The target is a pyridoxamine 5'-phosphate oxidase N-terminal domain-containing protein from Actinomycetes.

Target sequence: MDDTWTRVGDEDFVSLTTFRRNGIPVATPVWVAHSGDGSLVVTTPTGSGKVKRLRHNPEVELRPCSRRGTVPEGAPVVLGRAVVEESAETEAHAHRILAAKYKLQFRLVMGIERVMRRGHTDRVILRITPRG

Starting binder sequence: QSEEEIIERILAVAARVRRARDGGDEEAFRALMRLFRRLLQSFDIDAEIVMRQLLEDFDEDDDDQ

Structure prediction before any mutation:
């Protein structure tokens, strides 16, 4: 396992770059966690722009960032490939991992989303593996 | 206070925010949003992360790819 890969998965926040069909990069800060099998997991709403972009271009870039998405000068660019996983079993497993890492903030974000969307919250998991 | 109590208080305010938004009551919505942000801050919860996760990709241009 690449040491840089390990480090980026240990960050509190990662800037995840996905690409539009025309190649324009879109970067957003995300929560991320190691899943234990060498992959990283990210939770995102089914209708997010990330999901739309990944369906036609699975390549991603990962950079450490602040909670606001600010990437430090000289931060490494880590290359990945993301698969959108939609099964309830995958979601439950990834959410347990993320809940263990982010604790109260994870519970609150998920709870607030359920309240604000009146219980209509469909999420998918981005499983990210290194590409070299 | 227990984590469960903190969560219940925050979710109760979130429900009031949603109802004000859906009902078009802009004065109540603004007041409740201020309360909501203060409540998150009082428990050292990063309101920016909360809002970003809820509005994720909402402001993106050209999502009609």
């Amino acid at each position: 396992m690449d040491d840089t890969w390990t480090r980026v998965g240990d960050e509190d926040f990662v800037s995840l770059t996905t690409f539009r069909r025309n190649g324009i990069p879109v970067a957003t800060p995300v929560w991320v966690a190691h899943s234990g099998d060498g992959s990283l997991v990210v939770t995102t709403p089914t209708g997010s722009g990330k999901v739309k972009r990944l369906r036609h271009n699975p390549e991603v870039e990962l950079r450490p960032c602040s909670r606001r998405g600010t990437v430090p000068e000289g931060a490494p660019v880590v290359l990945g490939r993301a698969v959108v996983e939609e099964s309830a079993e995958t979601e439950a497993h990834a959410h347990r991992i993320l809940a263990a890492k982010y604790k109260l903030q994870f519970r609150l974000v998920m709870g607030i989303e359920r309240v604000m969307r009146r219980g209509h919250t469909d999420r998918v998991i981005l499983r990210i593996t290194p590409r070299g | 206070q227990s984590e469960e109590e903190i969560i219940e208080r925050i979710l109760a305010v979130a429900a009031r925010v949603r109802r004000a938004r859906d009902g078009g009551d802009e004065e109540a919505f603004r007041a409740l949003m201020r309360l909501f942000r203060r409540l998150l801050q009082s428990f050292d919860i990063d309101a920016e992360i909360v809002m970003r996760q809820l509005l994720e990709d909402f402001d993106e241009d050209d999502d009609d790819q």

All structures and binding effects described here came from computation rather than measurement.

The first step changed the binder's leucine 54 to alanine in helix 3 and aspartate 57 to isoleucine in the following loop. Predicted binding was about the same, so the starting design remained the reference. Ala54 kept leucine's contacts with target Ile112 and Glu113 and added Val109, but lost a backbone hydrogen bond to Arg117. Position 57 offered little contact either way.

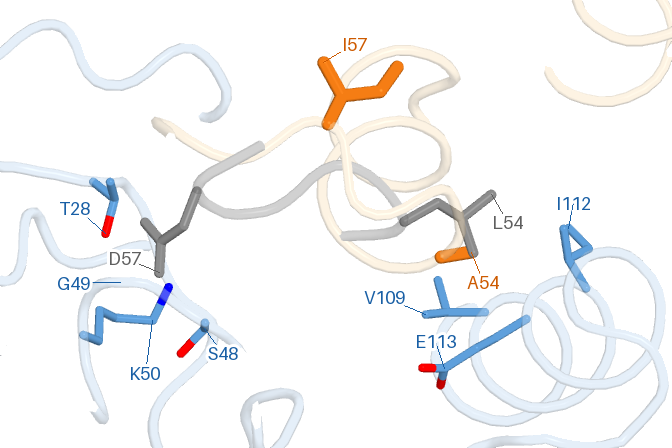
Leucine 54 to alanine and aspartate 57 to isoleucine, with old side chains gray, new ones orange and target residues, including Ser48, Val109 and Ile112, blue. Each close-up shows one of several predicted models, with close polar atoms joined by dashes; only those that persist from model to model count as bonds in the text.

Changing alanine 14 to leucine and alanine 15 to leucine, both in helix 1, made predicted binding much weaker. Leu14 reached beyond target Val115 to Ile112 and Met116, and Leu15 leaned on Val115. However, binder Ile7 lost target Leu108 and binder Ile10 lost target Ile112, suggesting that the added bulk pried the helix away.

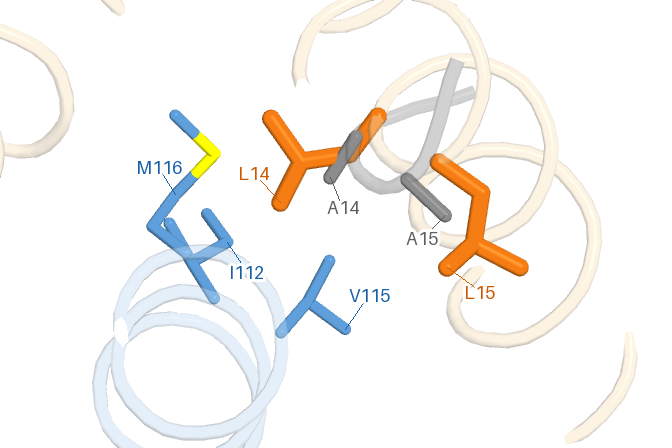
Alanine 14 to leucine and alanine 15 to leucine, beside target Ile112, Val115 and Met116.

Next came isoleucine 7 to phenylalanine in helix 1 and isoleucine 49 to threonine in helix 3, which left predicted binding essentially unchanged. Phe7 held target Arg107 and Leu108 but let go of Leu104. Threonine, branched like isoleucine but smaller and more polar, still rested on target Phe13 and Trp31. Neither edit was kept.

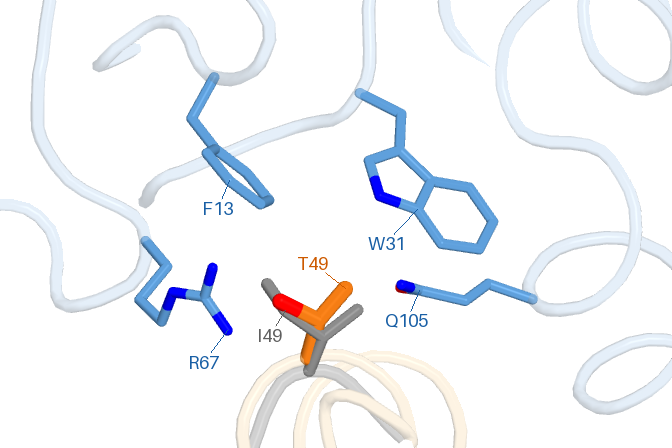
Isoleucine 49 to threonine, with target Phe13 and Trp31.

Alanine 14 to aspartate with valine 17 to glutamate, in helix 1, was expected to hurt greatly. The original residues had lain against target Val115 and Met116, respectively, and the variant could not be placed reliably. Burying two negative charges against these oily side chains would probably be costly.

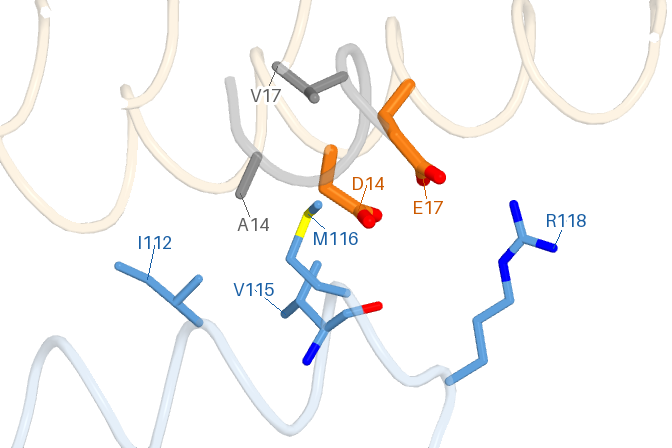
Alanine 14 to aspartate and valine 17 to glutamate, near target Val115 and Met116.

Predicted binding held steady with glutamate 48 to aspartate in helix 3 and aspartate 57 to glutamate in the loop beyond. The shorter Asp48 preserved the salt bridge to target Arg68. Glu57 gained a hydrogen bond between its backbone and that of target Gly49, while binder Glu60 lost its salt bridge to target Arg53. The reference stood.

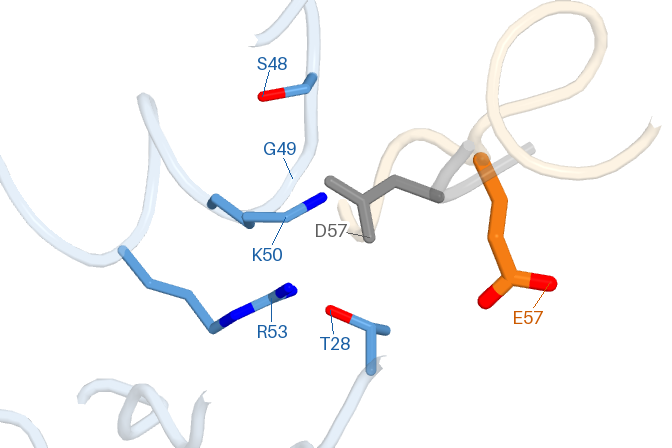
Aspartate 57 to glutamate, with target Ser48, Gly49 and Arg53.

With isoleucine 7 to arginine and alanine 14 to proline in helix 1, predicted binding was far weaker. No dependable pose emerged. Arginine put a positive charge where isoleucine had nestled among target Leu104, Arg107 and Leu108, and proline tends to break helices, so either could have been responsible.

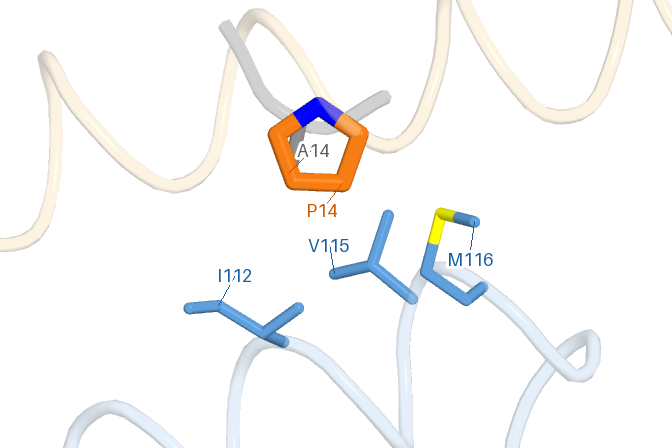
Alanine 14 to proline, near target Ile112, Val115 and Met116.

The next step paired isoleucine 10 to valine in helix 1 with leucine 54 to alanine in helix 3. Predicted binding was stronger, and this became the reference. Val10 retained target Leu108 and Ile112, while Ala54 touched target Glu113 and Met116 and kept the backbone bond to Arg117. The pose shifted, bringing binder Ile6 onto target Leu104 but separating binder Asp46 from target Arg67. Smaller side chains may have allowed a better seating, although Ala54 had brought no gain alongside Ile57.

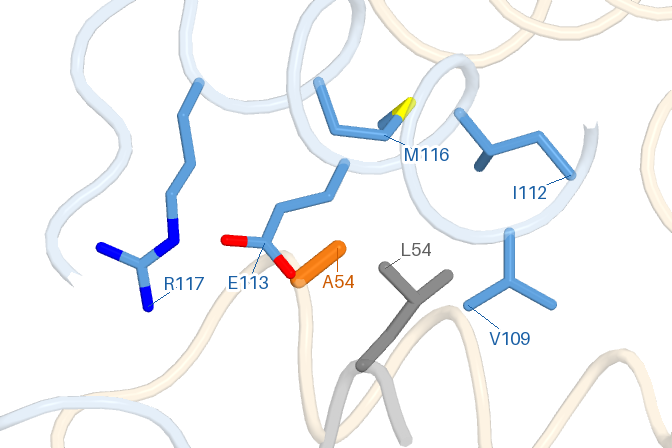
Leucine 54 to alanine, with target Ile112, Glu113, Met116 and Arg117.

Isoleucine 49 to threonine and glutamine 53 to methionine, both in helix 3, were expected to help, and the pair was carried into the new reference. The pose moved again. Where Ile49 had only grazed target Arg67, Thr49 sat against Phe13 and Trp31. Met53 settled on target Trp31 and Val109, its backbone bonding to Arg123 instead of Arg117. Flexible, nonpolar methionine plausibly suited this hydrophobic patch, but neither edit was tested alone.

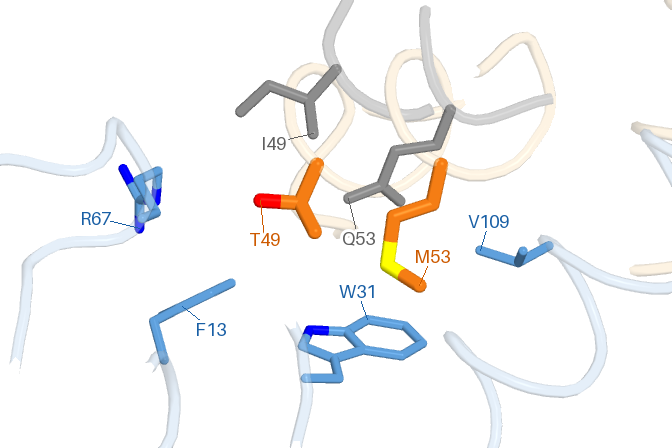
Glutamine 53 to methionine and isoleucine 49 to threonine, with the old binder laid onto the new pose beside target Phe13, Trp31 and Val109.

Isoleucine 7 to phenylalanine in helix 1, now with leucine 55 to phenylalanine just past helix 3, made little difference to predicted binding and was not kept. Phe7 traded target Leu104 for Gly111, and Phe55 added target Ile112 to its Met116 contact. The loss of binder Glu3's salt bridge to target Arg107 may have offset the extra packing.

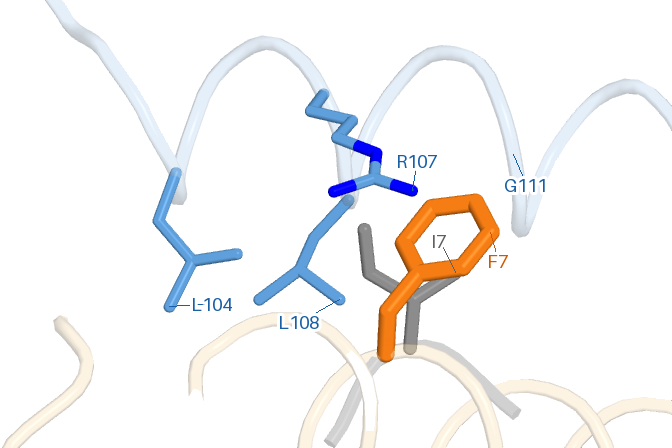
Isoleucine 7 to phenylalanine, with target Leu104, Arg107, Leu108 and Gly111.

Combining isoleucine 7 to phenylalanine with alanine 15 to glutamate in helix 1 was expected neither to help nor to hurt. Phe7 made the same trade, and Glu15, like alanine, hardly reached target Val115, which probably let it carry a charge harmlessly. The reference stayed.

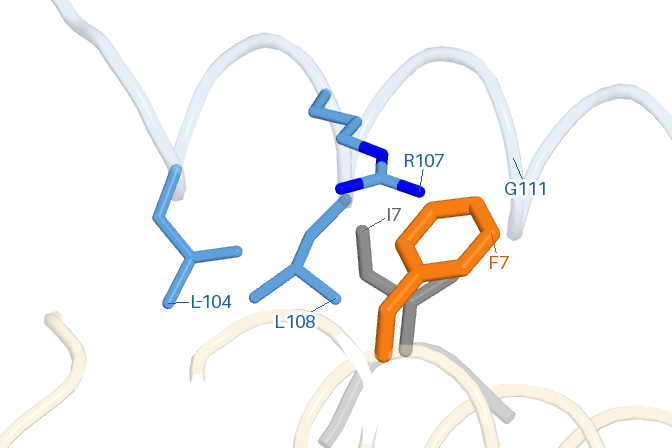
Isoleucine 7 to phenylalanine, among target Arg107, Leu108 and Gly111.

Predicted binding was weaker after arginine 21 to tyrosine in helix 1 and aspartate 62 to leucine in the tail. Arg21 had hydrogen bonded to the backbone of target Met116, whereas Tyr21 turned to Arg118. Asp62 had hovered near target Arg20, Lys52 and Arg53, a positive patch where leucine found no lasting contact. Either loss could have mattered.

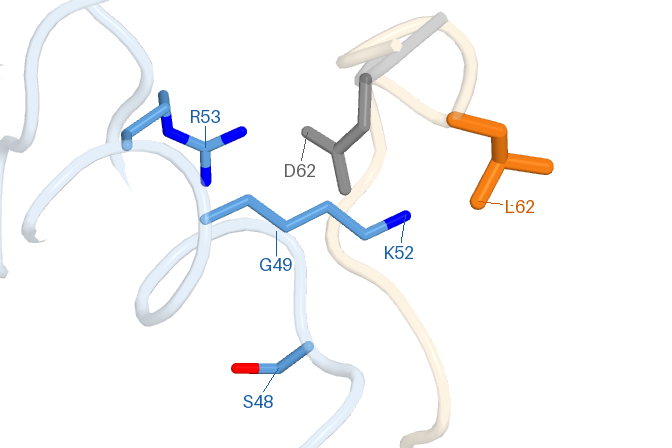
Aspartate 62 to leucine, near target Lys52 and Arg53.

Glutamate 3 to aspartate in helix 1, together with alanine 54 to glycine in helix 3, was expected to hurt. Asp3 still touched target Leu104 but lost the salt bridge to Arg107. In the reference, Ala54 lay against target Val109 and Ile112, and glycine gave up most of that contact. Its flexibility may also have loosened the helix.

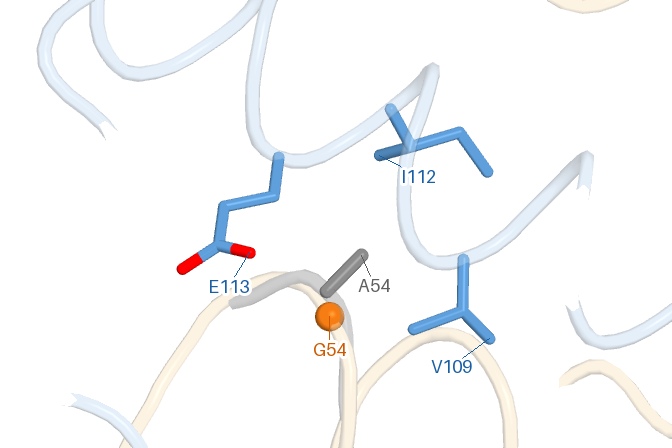
Alanine 54 to glycine, with target Val109, Ile112 and Glu113.

Glutamate 3 to glycine in helix 1 and threonine 49 to isoleucine in helix 3 left predicted binding much weaker. Gly3 lost the salt bridge to target Arg107 and most contact with Leu104. Ile49 kept target Phe13 but exchanged Trp31 for Arg67, and binder Ile45, Asp46 and Val50 all lost target Gln105. Isoleucine, acceptable in the starting pose, may have fitted this one poorly.

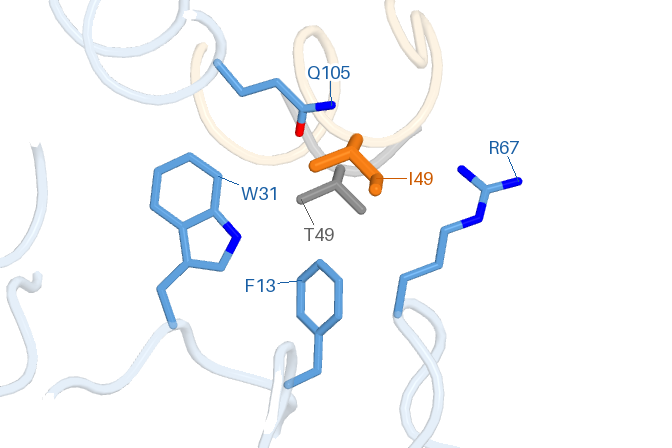
Threonine 49 to isoleucine, with target Phe13, Trp31, Arg67 and Gln105.

Another step took arginine 21 to tyrosine in helix 1 and glutamate 56 to aspartate in the loop after helix 3, and predicted binding weakened. Tyr21 lost the bond to target Met116 and found no stable partner. Glu56 had touched target Pro45, formed a salt bridge with Lys50 and bonded through its backbone to Arg117. Asp56 merely brushed Arg117, suggesting that length mattered as well as charge.

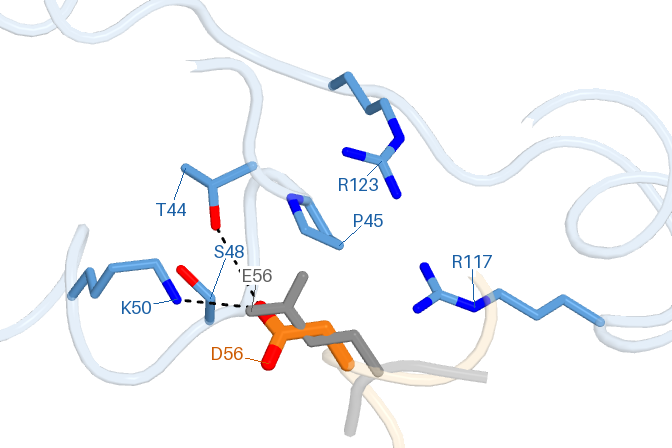
Glutamate 56 to aspartate, with target Pro45, Lys50 and Arg117.

Arginine 18 to tryptophan in helix 1 and glutamate 56 to tyrosine in the loop were expected to hurt. Trp18 stayed against target Met116 and Arg118 and removed a clash of like charges with the latter, but sacrificed arginine's hydrogen bond to the Val115 backbone. Uncharged Tyr56 kept none of glutamate's contacts.

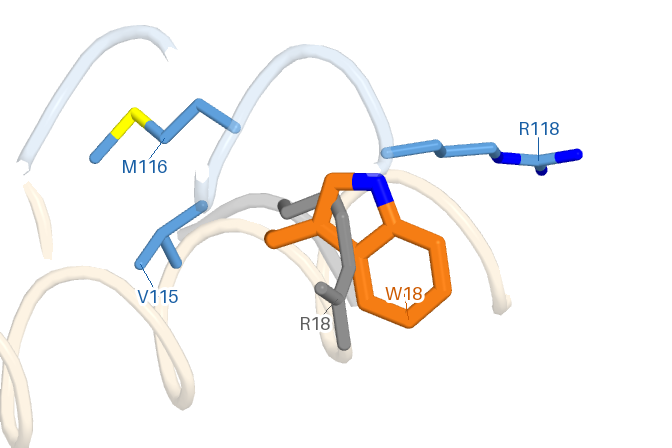
Arginine 18 to tryptophan, beside target Val115, Met116 and Arg118.

Predicted binding was little changed by glutamate 3 to proline and leucine 11 to methionine in helix 1, and the reference was retained. Met11 covered target Gly111, Ile112 and Val115 just as leucine had. Pro3 gave up the salt bridge to target Arg107, hinting that this bridge was dispensable and that the accompanying edits at 49 and 54 explained more of the earlier setbacks.

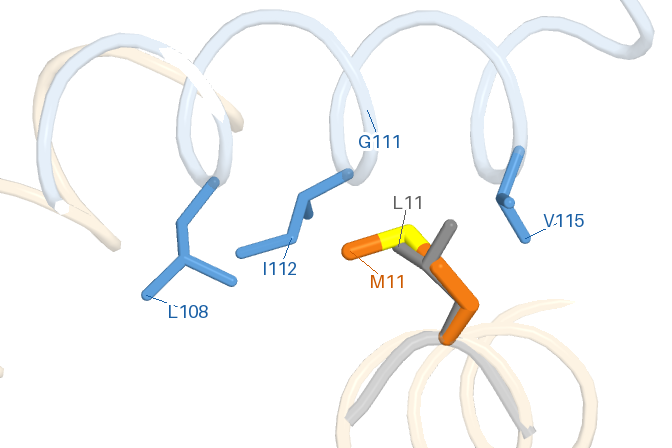
Leucine 11 to methionine, with target Gly111, Ile112 and Val115.

Changing isoleucine 6 to lysine in helix 1 and aspartate 62 to serine in the tail gave weaker predicted binding. Lys6 largely abandoned isoleucine's hydrophobic contact with target Leu104. Ser62 gained a hydrogen bond to target Lys52 but removed a negative charge near it. Both edits made the binder more positive, perhaps a drawback against so basic a surface.

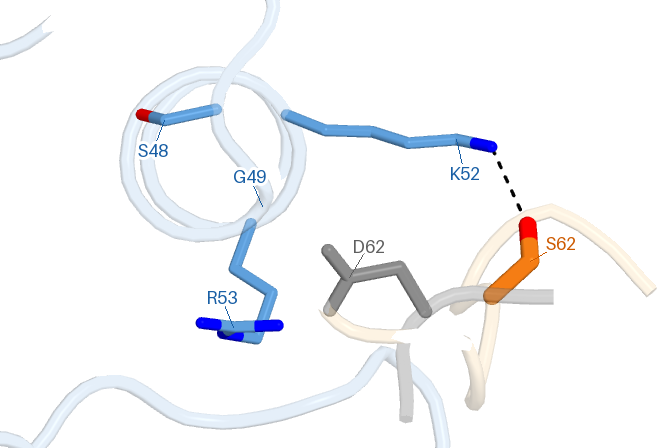
Aspartate 62 to serine, near target Lys52 and Arg53.

Glutamate 4 to valine and isoleucine 6 to methionine, in helix 1, were expected to hurt badly. Val4 lost the salt bridge to target Arg107, while Met6 still touched target Leu104. Farther away, binder Ile45 and Asp46 lost target Gln105, and binder Glu56 lost its bridge to target Lys50. The local changes alone did not explain so large an effect.

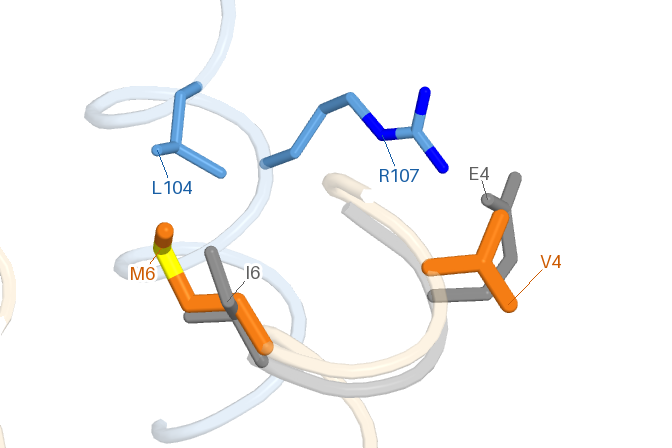
Isoleucine 6 to methionine and glutamate 4 to valine, with target Leu104 and Arg107.

With alanine 14 to methionine in helix 1 and glutamate 56 to tryptophan in the loop, predicted binding was weaker. Met14 touched target Ile112 and Met116 in place of Val115, possibly crowding the helix. Trp56 made no consistent contact, forfeiting the salt bridge to target Lys50.

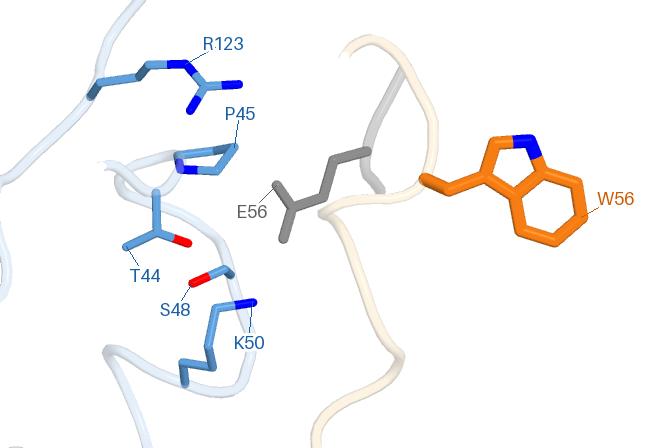
Glutamate 56 to tryptophan, with target Pro45 and Lys50.

The best design was therefore the reference carrying isoleucine 10 to valine, isoleucine 49 to threonine, glutamine 53 to methionine and leucine 54 to alanine. Its predicted binding was much stronger than the starting design's, and its interface was modelled with confidence.

Final binder sequence: QSEEEIIERVLAVAARVRRARDGGDEEAFRALMRLFRRLLQSFDIDAETVMRMALEDFDEDDDDQ

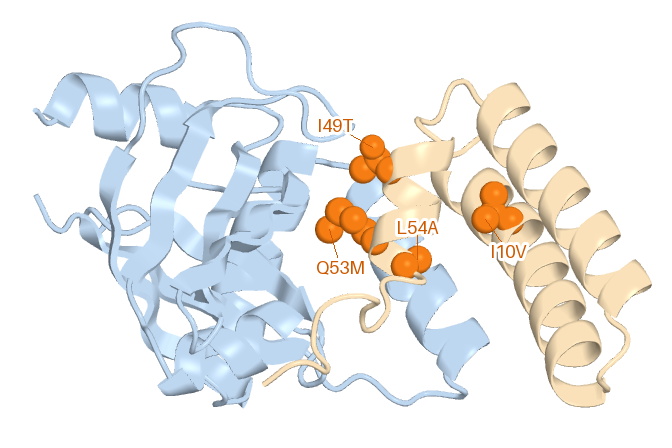
The whole final complex, with the target pale blue, the binder pale orange and side chains that differ from the start as orange spheres.

The predictions favored a closely fitted hydrophobic face on binder helix 1, with Ile6, Ile7, Val10, Leu11, Ala14 and Val17 lying along the target helix from Leu104 to Met116. Phenylalanine was tolerated at binder position 7 and methionine at 11, but every pair of edits that replaced Ala14 fared worse. On binder helix 3, the preferred set was compact Thr49 against target Phe13 and Trp31, nonpolar Met53 against Trp31 and Val109, and small Ala54 against Val109 and Ile112.

Around that core, the favored design used binder Arg18 and Arg21 to bond to the target backbone at Val115 and Met116. Its acidic residues met the target's positive ones: Glu4 with Arg107, Asp46 with Arg67, Glu48 with Arg68 and Glu56 with Lys50. Binder contacts with target Gln105 also vanished in many variants predicted to be weaker. Since edits always came in pairs, single-position lessons remain inferences, but the predictions argued against bulk, charge or proline at binder position 14, glycine at 54, shorter or aromatic residues at 56, and giving up the arginines' bonds to the target backbone.